The target is a bacterial PRC-barrel domain-containing protein, with the sequence: MDLTNKQLIHLPVVTKSGQSLGKVMRFAVNAETQEVTRYFVKSSVLIPDLFENELVIHRRQVFSLTEKEMIVEDAAVQEQVPQKVQFPFVVRNLRTKNAAFSIGKEM

The starting nanobody (VHH), numbered sequentially along its chain, is: QVQLVESGGGLVQSGDSLRLSCTASGRGFGLYSFGWYRQAPGKRRELVADITPRSRTNYADSVKGRFTISRDNTKDTVYLQMNSLKPEDTAVYYCNALKAFSDAEYWGKGTQVTVSS

Co-folded model of the target and the binder:
Amino acid sequence: MDLTNKQLIHLPVVTKSGQSLGKVMRFAVNAETQEVTRYFVKSSVLIPDLFENELVIHRRQVFSLTEKEMIVEDAAVQEQVPQKVQFPFVVRNLRTKNAAFSIGKEM
Amino acid sequence: QVQLVESGGGLVQSGDSLRLSCTASGRGFGLYSFGWYRQAPGKRRELVADITPRSRTNYADSVKGRFTISRDNTKDTVYLQMNSLKPEDTAVYYCNALKAFSDAEYWGKGTQVTVSS
């Protein structure tokens, strides 16, 4: 089943366990294969160190995608940061483009 | 960040079994999803199998029933048990790691598997 960009943008994103993560804001397409490779989800929860409050969902982490919602795999990220949620805490990094540019800023 | 080292590749005959290992170094092994990809000459790299942090598995149709992916969080190692190998399974096999909810993705250097008839 094909989804249009209008159906995909702002689509709700939830984990298999039912945790709401936010809504799809944009996506990346591999120019050679024309396949969507990643989705960028505006988090409904503030997560420290997350660039622009966006979660990156790789296509492999998508469990199902319908016109009503995207369901993604559950994940825990708190063991390396003393945070207790199953997804990253959101605090927008300073605009200092520090070394981690990859720290929340990728693309 | 994590570094991935594959091992266990080699030359085998059709019908043989082989077990690949992927050892991850770095912190947070349990937070990653892992995958085995393969690339045969002249073909695109394809996902063969993957495993989530909670050990849910997926397989390409071409390997279902013959290959088994597993992970051992105490050894920071992911395995691909390959049974009933066929010549079309010949490829370089790559380990891949994805950190959830981020753009962090890591690749191993690959290990050659060659299946002769």
């Amino acid at each position: 089943m094909d989804l249009t960009n209008k159906q995909l943008i702002h689509l709700p994103v939830v984990t298999k366990s039912g945790q709401s993560l936010g809504k799809v804001m944009r996506f990346a397409v591999n120019a050679e294969t024309q396949e969507v490779t990643r989705y960028f989800v505006k988090s409904s929860v503030l997560i420290p160190d997350l660039f622009e409050n966006e979660l990156v969902i790789h296509r492999r982490q998508v469990f199902s995608l319908t016109e009503k919602e995207m369901i993604v795999e559950d994940a825990a990220v708190q063991e390396q940061v003393p945070q207790k949620v199953q997804f990253p805490f959101v605090v927008r990094n300073l605009r200092t483009k520090n070394a981690a540019f990859s720290i929340g800023k990728e693309m | 960040q994590v570094q991935l080292v594959e091992s266990g590749g080699g030359l085998v005959q059709s019908g043989d079994s082989l077990r690949l290992s992927c050892t991850a170094s770095g912190r947070g092994f349990g937070l990653y999803s892992f995958g085995w990809y393969r690339q045969a000459p002249g073909k695109r790299r394809e996902l063969v199998a993957d495993i989530t942090p909670r050990s849910r598995t997926n397989y390409a149709d071409s390997v279902k029933g013959r290959f088994t992916i597993s992970r051992d969080n105490t050894k920071d190692t992911v395995y691909l048990q390959m049974n009933s190998l066929k010549p079309e399974d010949t490829a370089v096999y790559y380990c891949n790691a994805l950190k959830a909810f981020s753009d962090a993705e890591y690749w191993g250097k690959g290990t050659q598997v060659t299946v002769s008839s």

All structures here are computed, and each statement about binding is a prediction drawn from a modelled interface rather than a measurement.

N96→G, in CDR3, makes a far poorer predicted binder, and the starting design remains the incumbent. The asparagine hydrogen-bonds to the target's R60, whereas the glycine variant has no reliable pose. Removing the side chain takes away a partner for that arginine and may also loosen the base of the loop.

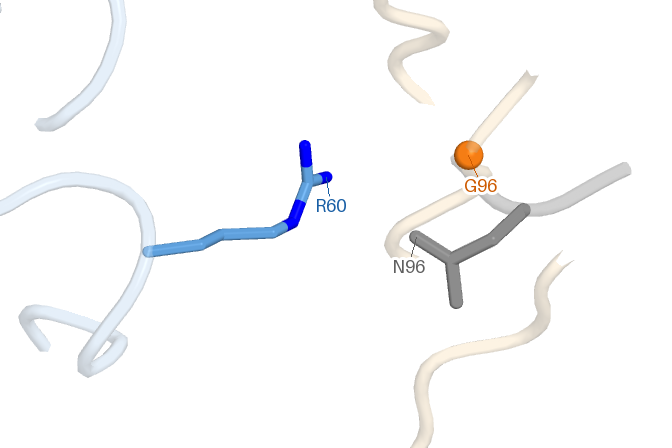
N96→G beside target R60, with the old side chain in gray, the new in orange and target residues in blue. The close-ups each come from a single predicted structure, whose polar contacts are dashed; the text follows the consensus of the predictions, so the two can differ.

With L31→R/F101→Y, in CDR1 and CDR3, predicted binding is stronger, and this variant becomes the incumbent. Y101 keeps the phenylalanine's packing against target L21, L55, I57 and A75 and its backbone hydrogen bond with V56. It gives up target F87, but its hydroxyl adds hydrogen bonds to the backbone of E73 and A75. R31 only grazes target A76, on which the leucine rested, and the shifted pose ends the packing of binder D50 on target R60. Tyrosine seems suited to a nonpolar patch edged by backbone groups, although the two mutations are not separated.

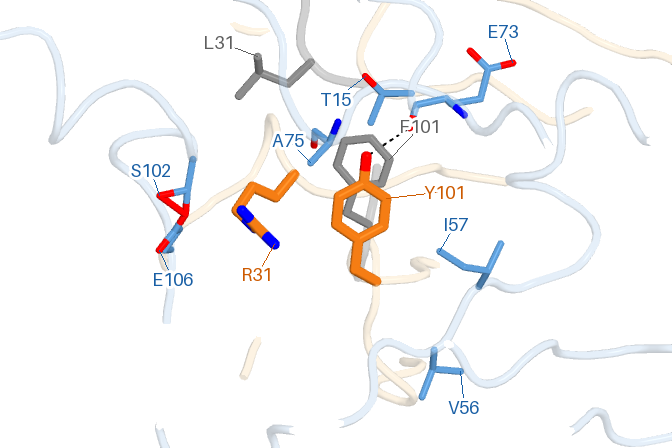
L31→R/F101→Y, with target residues including V56, I57, E73 and A75.

S33→T/Y101→G weakens predicted binding greatly and is discarded. S33, in CDR1, only brushes target R60 and Q61, while Y101 covers a broad hydrophobic patch. No dependable pose emerges, plausibly because glycine leaves that patch bare, though the threonine may share the blame.

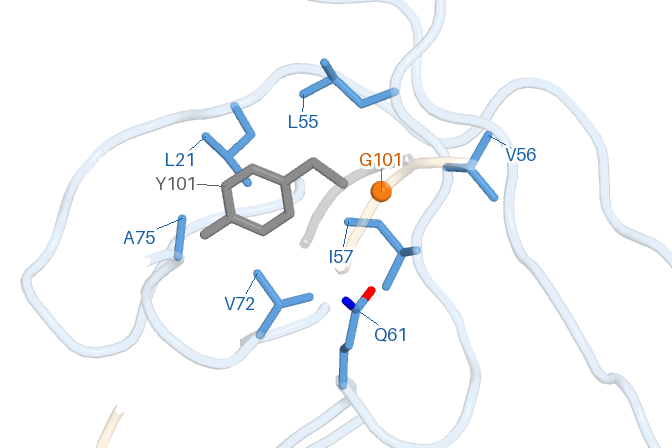
Y101→G overlaid on the earlier pose, with target L21, L55, V56, I57 and A75.

T52→K/Y101→L is also a much poorer predicted binder. T52, in CDR2, lies against target E73, and a lysine might in principle pair with that acid, but the variant cannot be placed with confidence. Leucine keeps position 101 hydrophobic while losing the flat ring and the hydroxyl. Either that loss or crowding by the long lysine could be responsible.

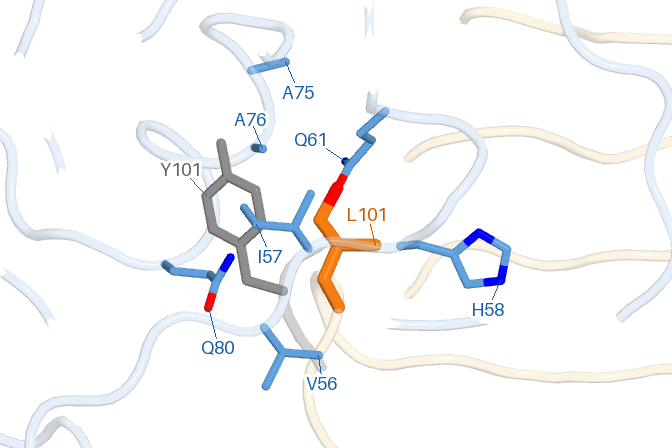
Y101→L, with target residues including V56, I57, H58 and A75.

Predicted binding falls sharply with R31→S/L98→T. R31 has little contact to lose, whereas L98, in CDR3, sits against target H58 and R60. A shorter, more polar threonine may cover those side chains badly, but the pose is too uncertain to show this and both positions have changed.

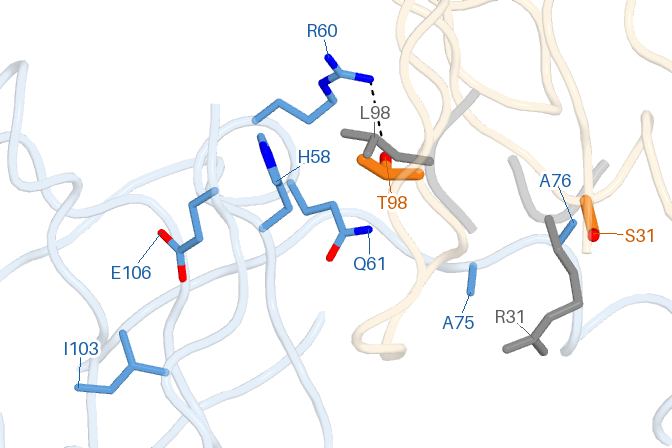
R31→S/L98→T, with target residues including H58, R60, Q61 and A76.

A100→Y, in CDR3, gives a poorer predicted binder and is not retained. The alanine touches only target A75, and the tyrosine extends to Q61, E73 and D74 as well. However, the pose shifts and the neighbouring Y101 loses its hydrogen bonds to the backbone of target E73 and A75. In this setting the extra surface apparently fails to repay that loss.

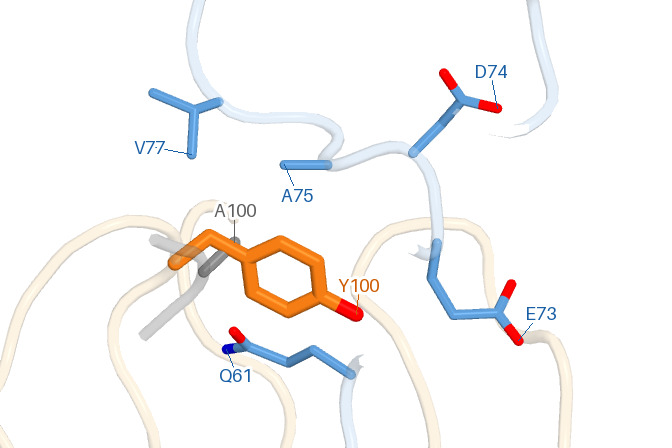
A100→Y, with target Q61, E73, D74, A75 and V77.

For Y32→Q/L98→M, predicted binding is far weaker than the incumbent's, and no trustworthy pose results. Y32, in CDR1, has no persistent target contact, though its ring could support the loop. Methionine is more flexible than leucine and may fit less firmly against target H58 and R60. The two effects cannot be told apart.

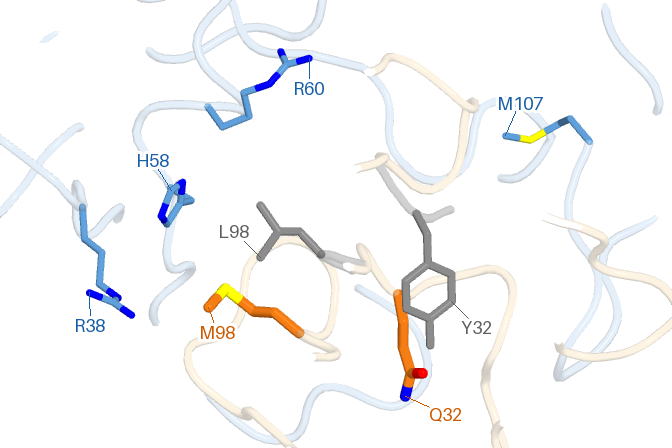
Y32→Q/L98→M, with target R38, H58, R60 and M107.

A100→Y/D103→M yields a far better predicted binder and takes over as the incumbent. Y100 again spreads over target Q61, E73, D74 and A75. Further along CDR3, D103 touches only target V56 by this stage, having lost its original salt bridge with R38, whereas M103 lies against both. The pose shifts, and binder S33 gains hydrogen bonds to target R60, while D50 exchanges its salt bridge with R60 for packing. Binder R54 loses a salt bridge with target D74, and Y101 its bond to the E73 backbone.

Since A100→Y alone is unfavourable, the methionine makes the difference in this pair, although it is not tested without the tyrosine. A flexible nonpolar chain probably suits a valine and the aliphatic stem of an arginine better than an unpaired carboxylate does.

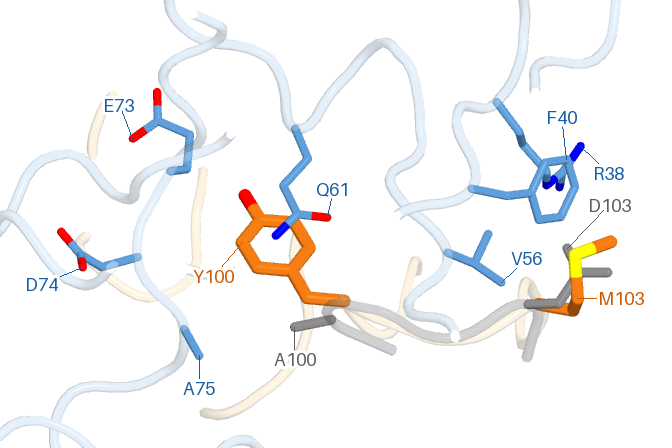
A100→Y/D103→M, with target residues including R38, V56, Q61, E73, D74 and A75.

Y100→N makes predicted binding much weaker. The asparagine hydrogen-bonds to target Q61 and the backbone of D74, but of the tyrosine's packing it keeps only A75. In the altered pose, binder Y101 bonds to the backbone of target E73 and A75 and D50 recovers its salt bridge with R60, while S33 loses a bond to R60. These polar gains do not compensate, which suggests that the broad ring is valuable once M103 is present.

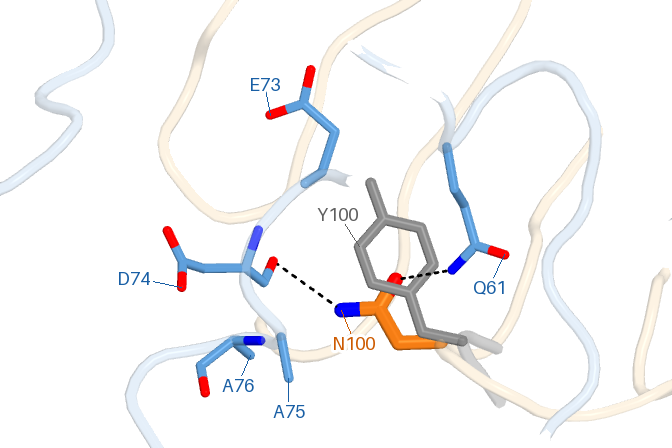
Y100→N, with target Q61, E73, D74, A75 and A76.

The CDR2 mutation R56→Y likewise produces a far poorer predicted binder. The arginine rests on target F63 and forms a salt bridge with E73, despite lying near the positive K16. Tyrosine makes only glancing contact with K16 and E73. The charge pair and packing thus appear to be worth more than relief from the nearby like charge.

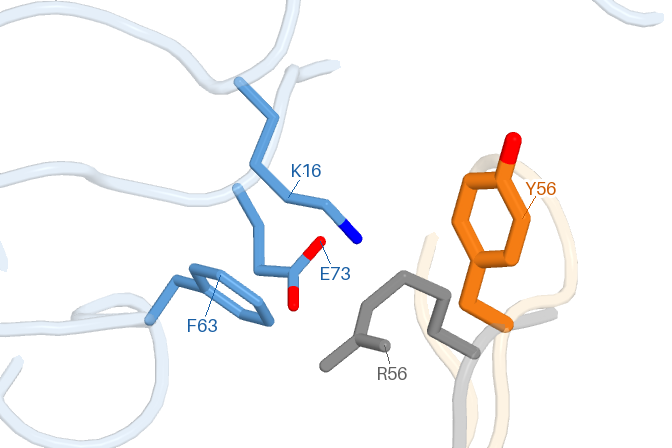
R56→Y, with target K16, F63 and E73.

A104→L leaves predicted binding essentially unchanged, so the incumbent stands. Neither side chain at this CDR3 position makes lasting contact with the target, giving the added bulk little to act on. A salt bridge appears between binder K99 and target E79 without evident benefit.

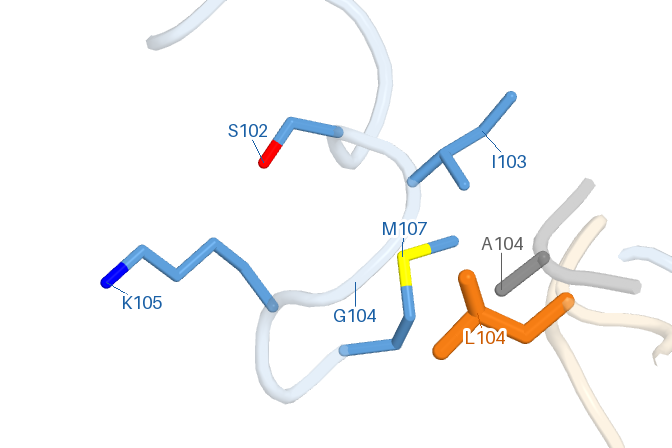
A104→L, with target S102, I103, G104, K105 and M107.

Under F34→Y/Y100→E, predicted binding is far weaker. Position 34, in CDR1, only skims target R60 with either ring. E100 touches target A75 and A76 and hydrogen-bonds to the A76 backbone, but abandons Q61, E73 and D74. Lost coverage and a negative charge near two target acids are likely causes, in keeping with the asparagine result, though Y34 may contribute.

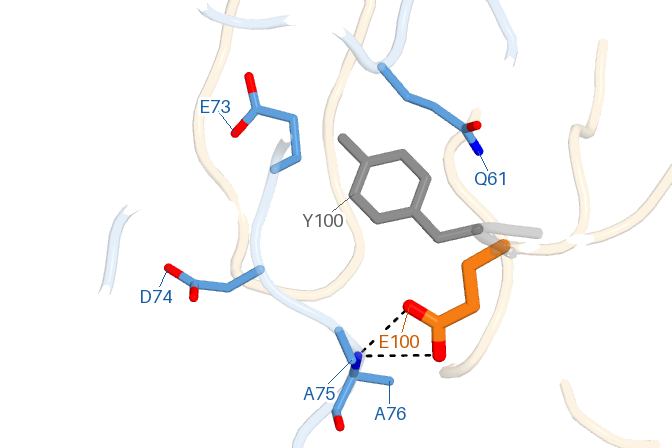
Y100→E, with target Q61, E73, D74, A75 and A76.

G28→L, in CDR1, is neither a better nor a poorer predicted binder and is left behind. Like the glycine, the leucine finds no steady partner on the target. Nearby, binder G30 gains a backbone hydrogen bond with target A76, which makes no discernible difference.

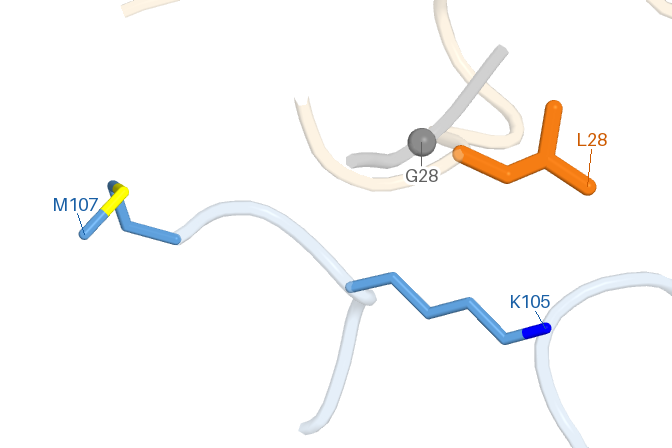
G28→L, with target K105 and M107.

Predicted binding also holds level with R31→D, and the arginine stays. Both residues make only fleeting contact with target A76. Indifference to a charge reversal suggests that neither charge does much work in this pose.

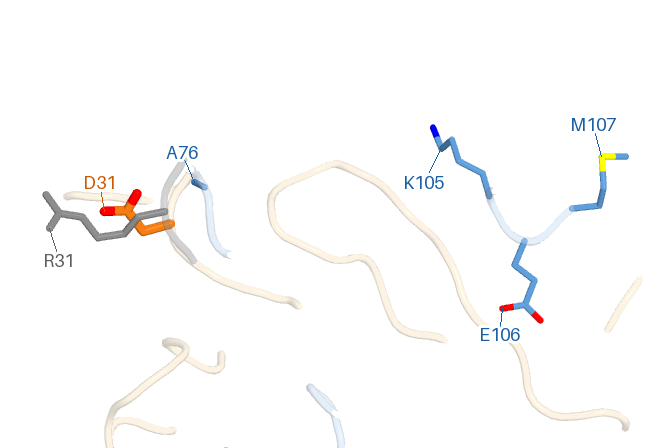
R31→D, with target A76, K105, E106 and M107.

R31→H/E105→M gives a much poorer predicted binder, with no well-defined pose. E105, in CDR3, forms a salt bridge with target R38 that methionine cannot reproduce. Because position 31 tolerates aspartate, the lost bridge is the likelier cause, but histidine is not examined alone.

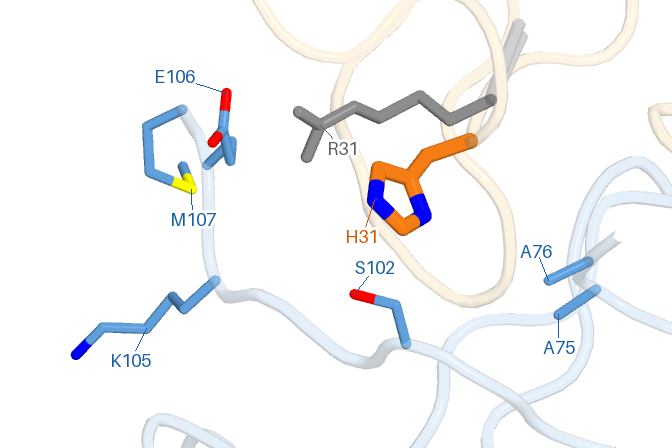
R31→H, with target residues including A75, A76, K105 and E106.

With G35→S, at the end of CDR1, predicted binding drops steeply and the pose again becomes unreliable. The glycine is only marginally in contact with target R60, so lost contacts do not explain the result. Even a small side chain may intrude on the space that the arginine occupies, or disturb the binder's local structure.

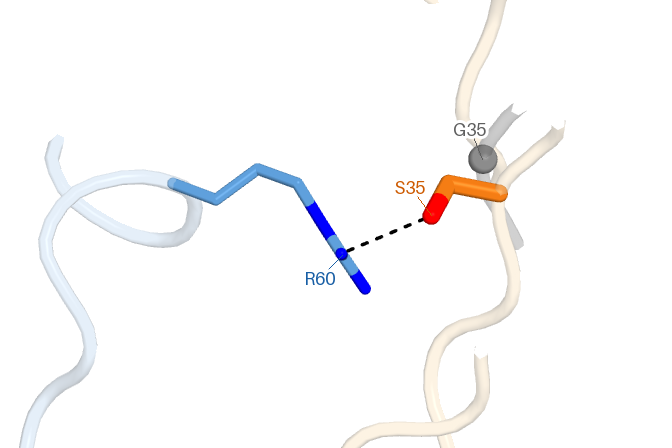
G35→S, with target R60.

R31→D/L98→V is a far poorer predicted binder as well. V98 still meets target H58 and R60, but the pose moves and binder Y101 loses contact with target L55. D31 now hydrogen-bonds to target Q78 and lies against the like-charged E79. Binder R54 gains a bond to the target's D74 backbone, and R56 is no longer close to K16. As R31→D alone is neutral, the valine is implicated, perhaps because its shorter side chain makes the binder sit differently.

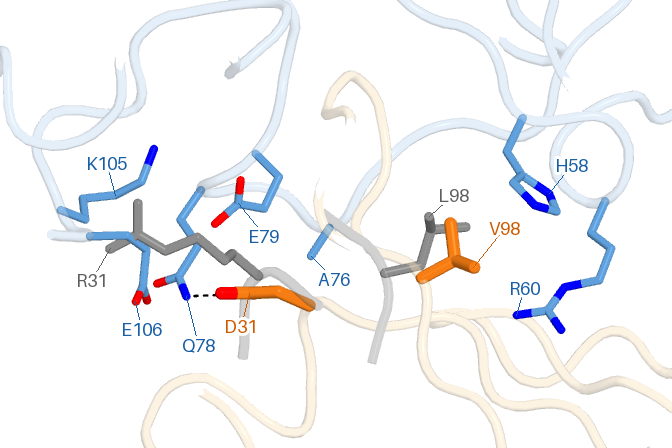
R31→D/L98→V, with target residues including H58, R60, Q78 and E79.

R31→I strengthens predicted binding and becomes the incumbent. Where the arginine merely grazes target A76, the isoleucine settles against Q78 and E79. A compact hydrophobic side chain can plausibly cover the carbon portions of these polar residues without a charge that must be accommodated.

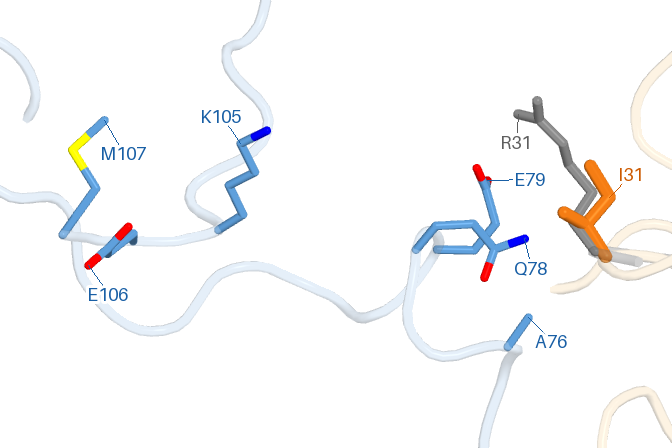
R31→I, with target residues including A76, Q78 and E79.

T52→A/Y101→D makes predicted binding far weaker and leaves no credible pose. Alanine trims the side chain that meets target E73, and aspartate places a charge where the tyrosine covers target L21, L55, I57, A75 and V81. That charge is probably costly, although the two mutations are again confounded.

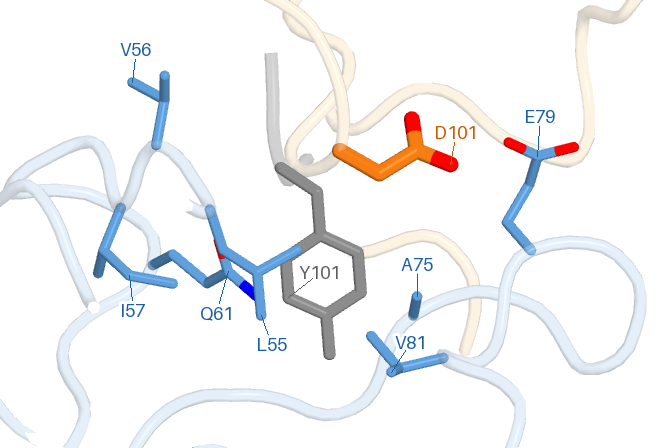
Y101→D overlaid on the earlier pose, with target L55, V56, I57, A75 and V81.

The best design overall carries L31→I/A100→Y/F101→Y/D103→M relative to the start. It is a far better predicted binder than the starting nanobody, with a confidently modelled interface.

Its sequence is: QVQLVESGGGLVQSGDSLRLSCTASGRGFGIYSFGWYRQAPGKRRELVADITPRSRTNYADSVKGRFTISRDNTKDTVYLQMNSLKPEDTAVYYCNALKYYSMAEYWGKGTQVTVSS

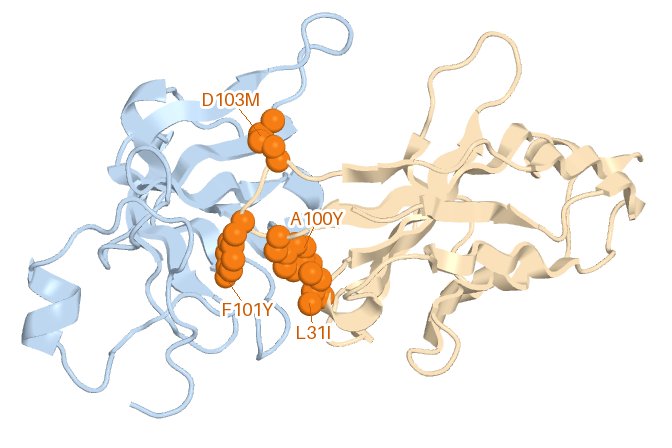
The complete final complex, with the target in pale blue, the binder in pale orange and side chains that differ from the start as orange spheres.

The predictions favor a binder whose CDR3 carries much of the interface. An aromatic residue at 101 covers target L21, L55, I57, A75 and V81 while its backbone pairs with V56. A second ring at 100 spans target Q61 and E73 to A75, and is favored when methionine at 103 lies against R38 and V56. Isoleucine at 31 adds packing on target Q78 and E79.

Target R60 appears to need a closely fitted site, with hydrogen bonds from binder S33, Y37 and N96, leucine at 98 and glycine kept at 35. Binder R56 is best left paired with target E73 and, on less direct evidence, E105 with R38. The predictions argue against shrinking the rings at 100 and 101 or making them acidic, and against shortening L98, though much of that evidence comes from paired mutations. Added bulk at 28 or 104, away from steady contact, brings no predicted gain.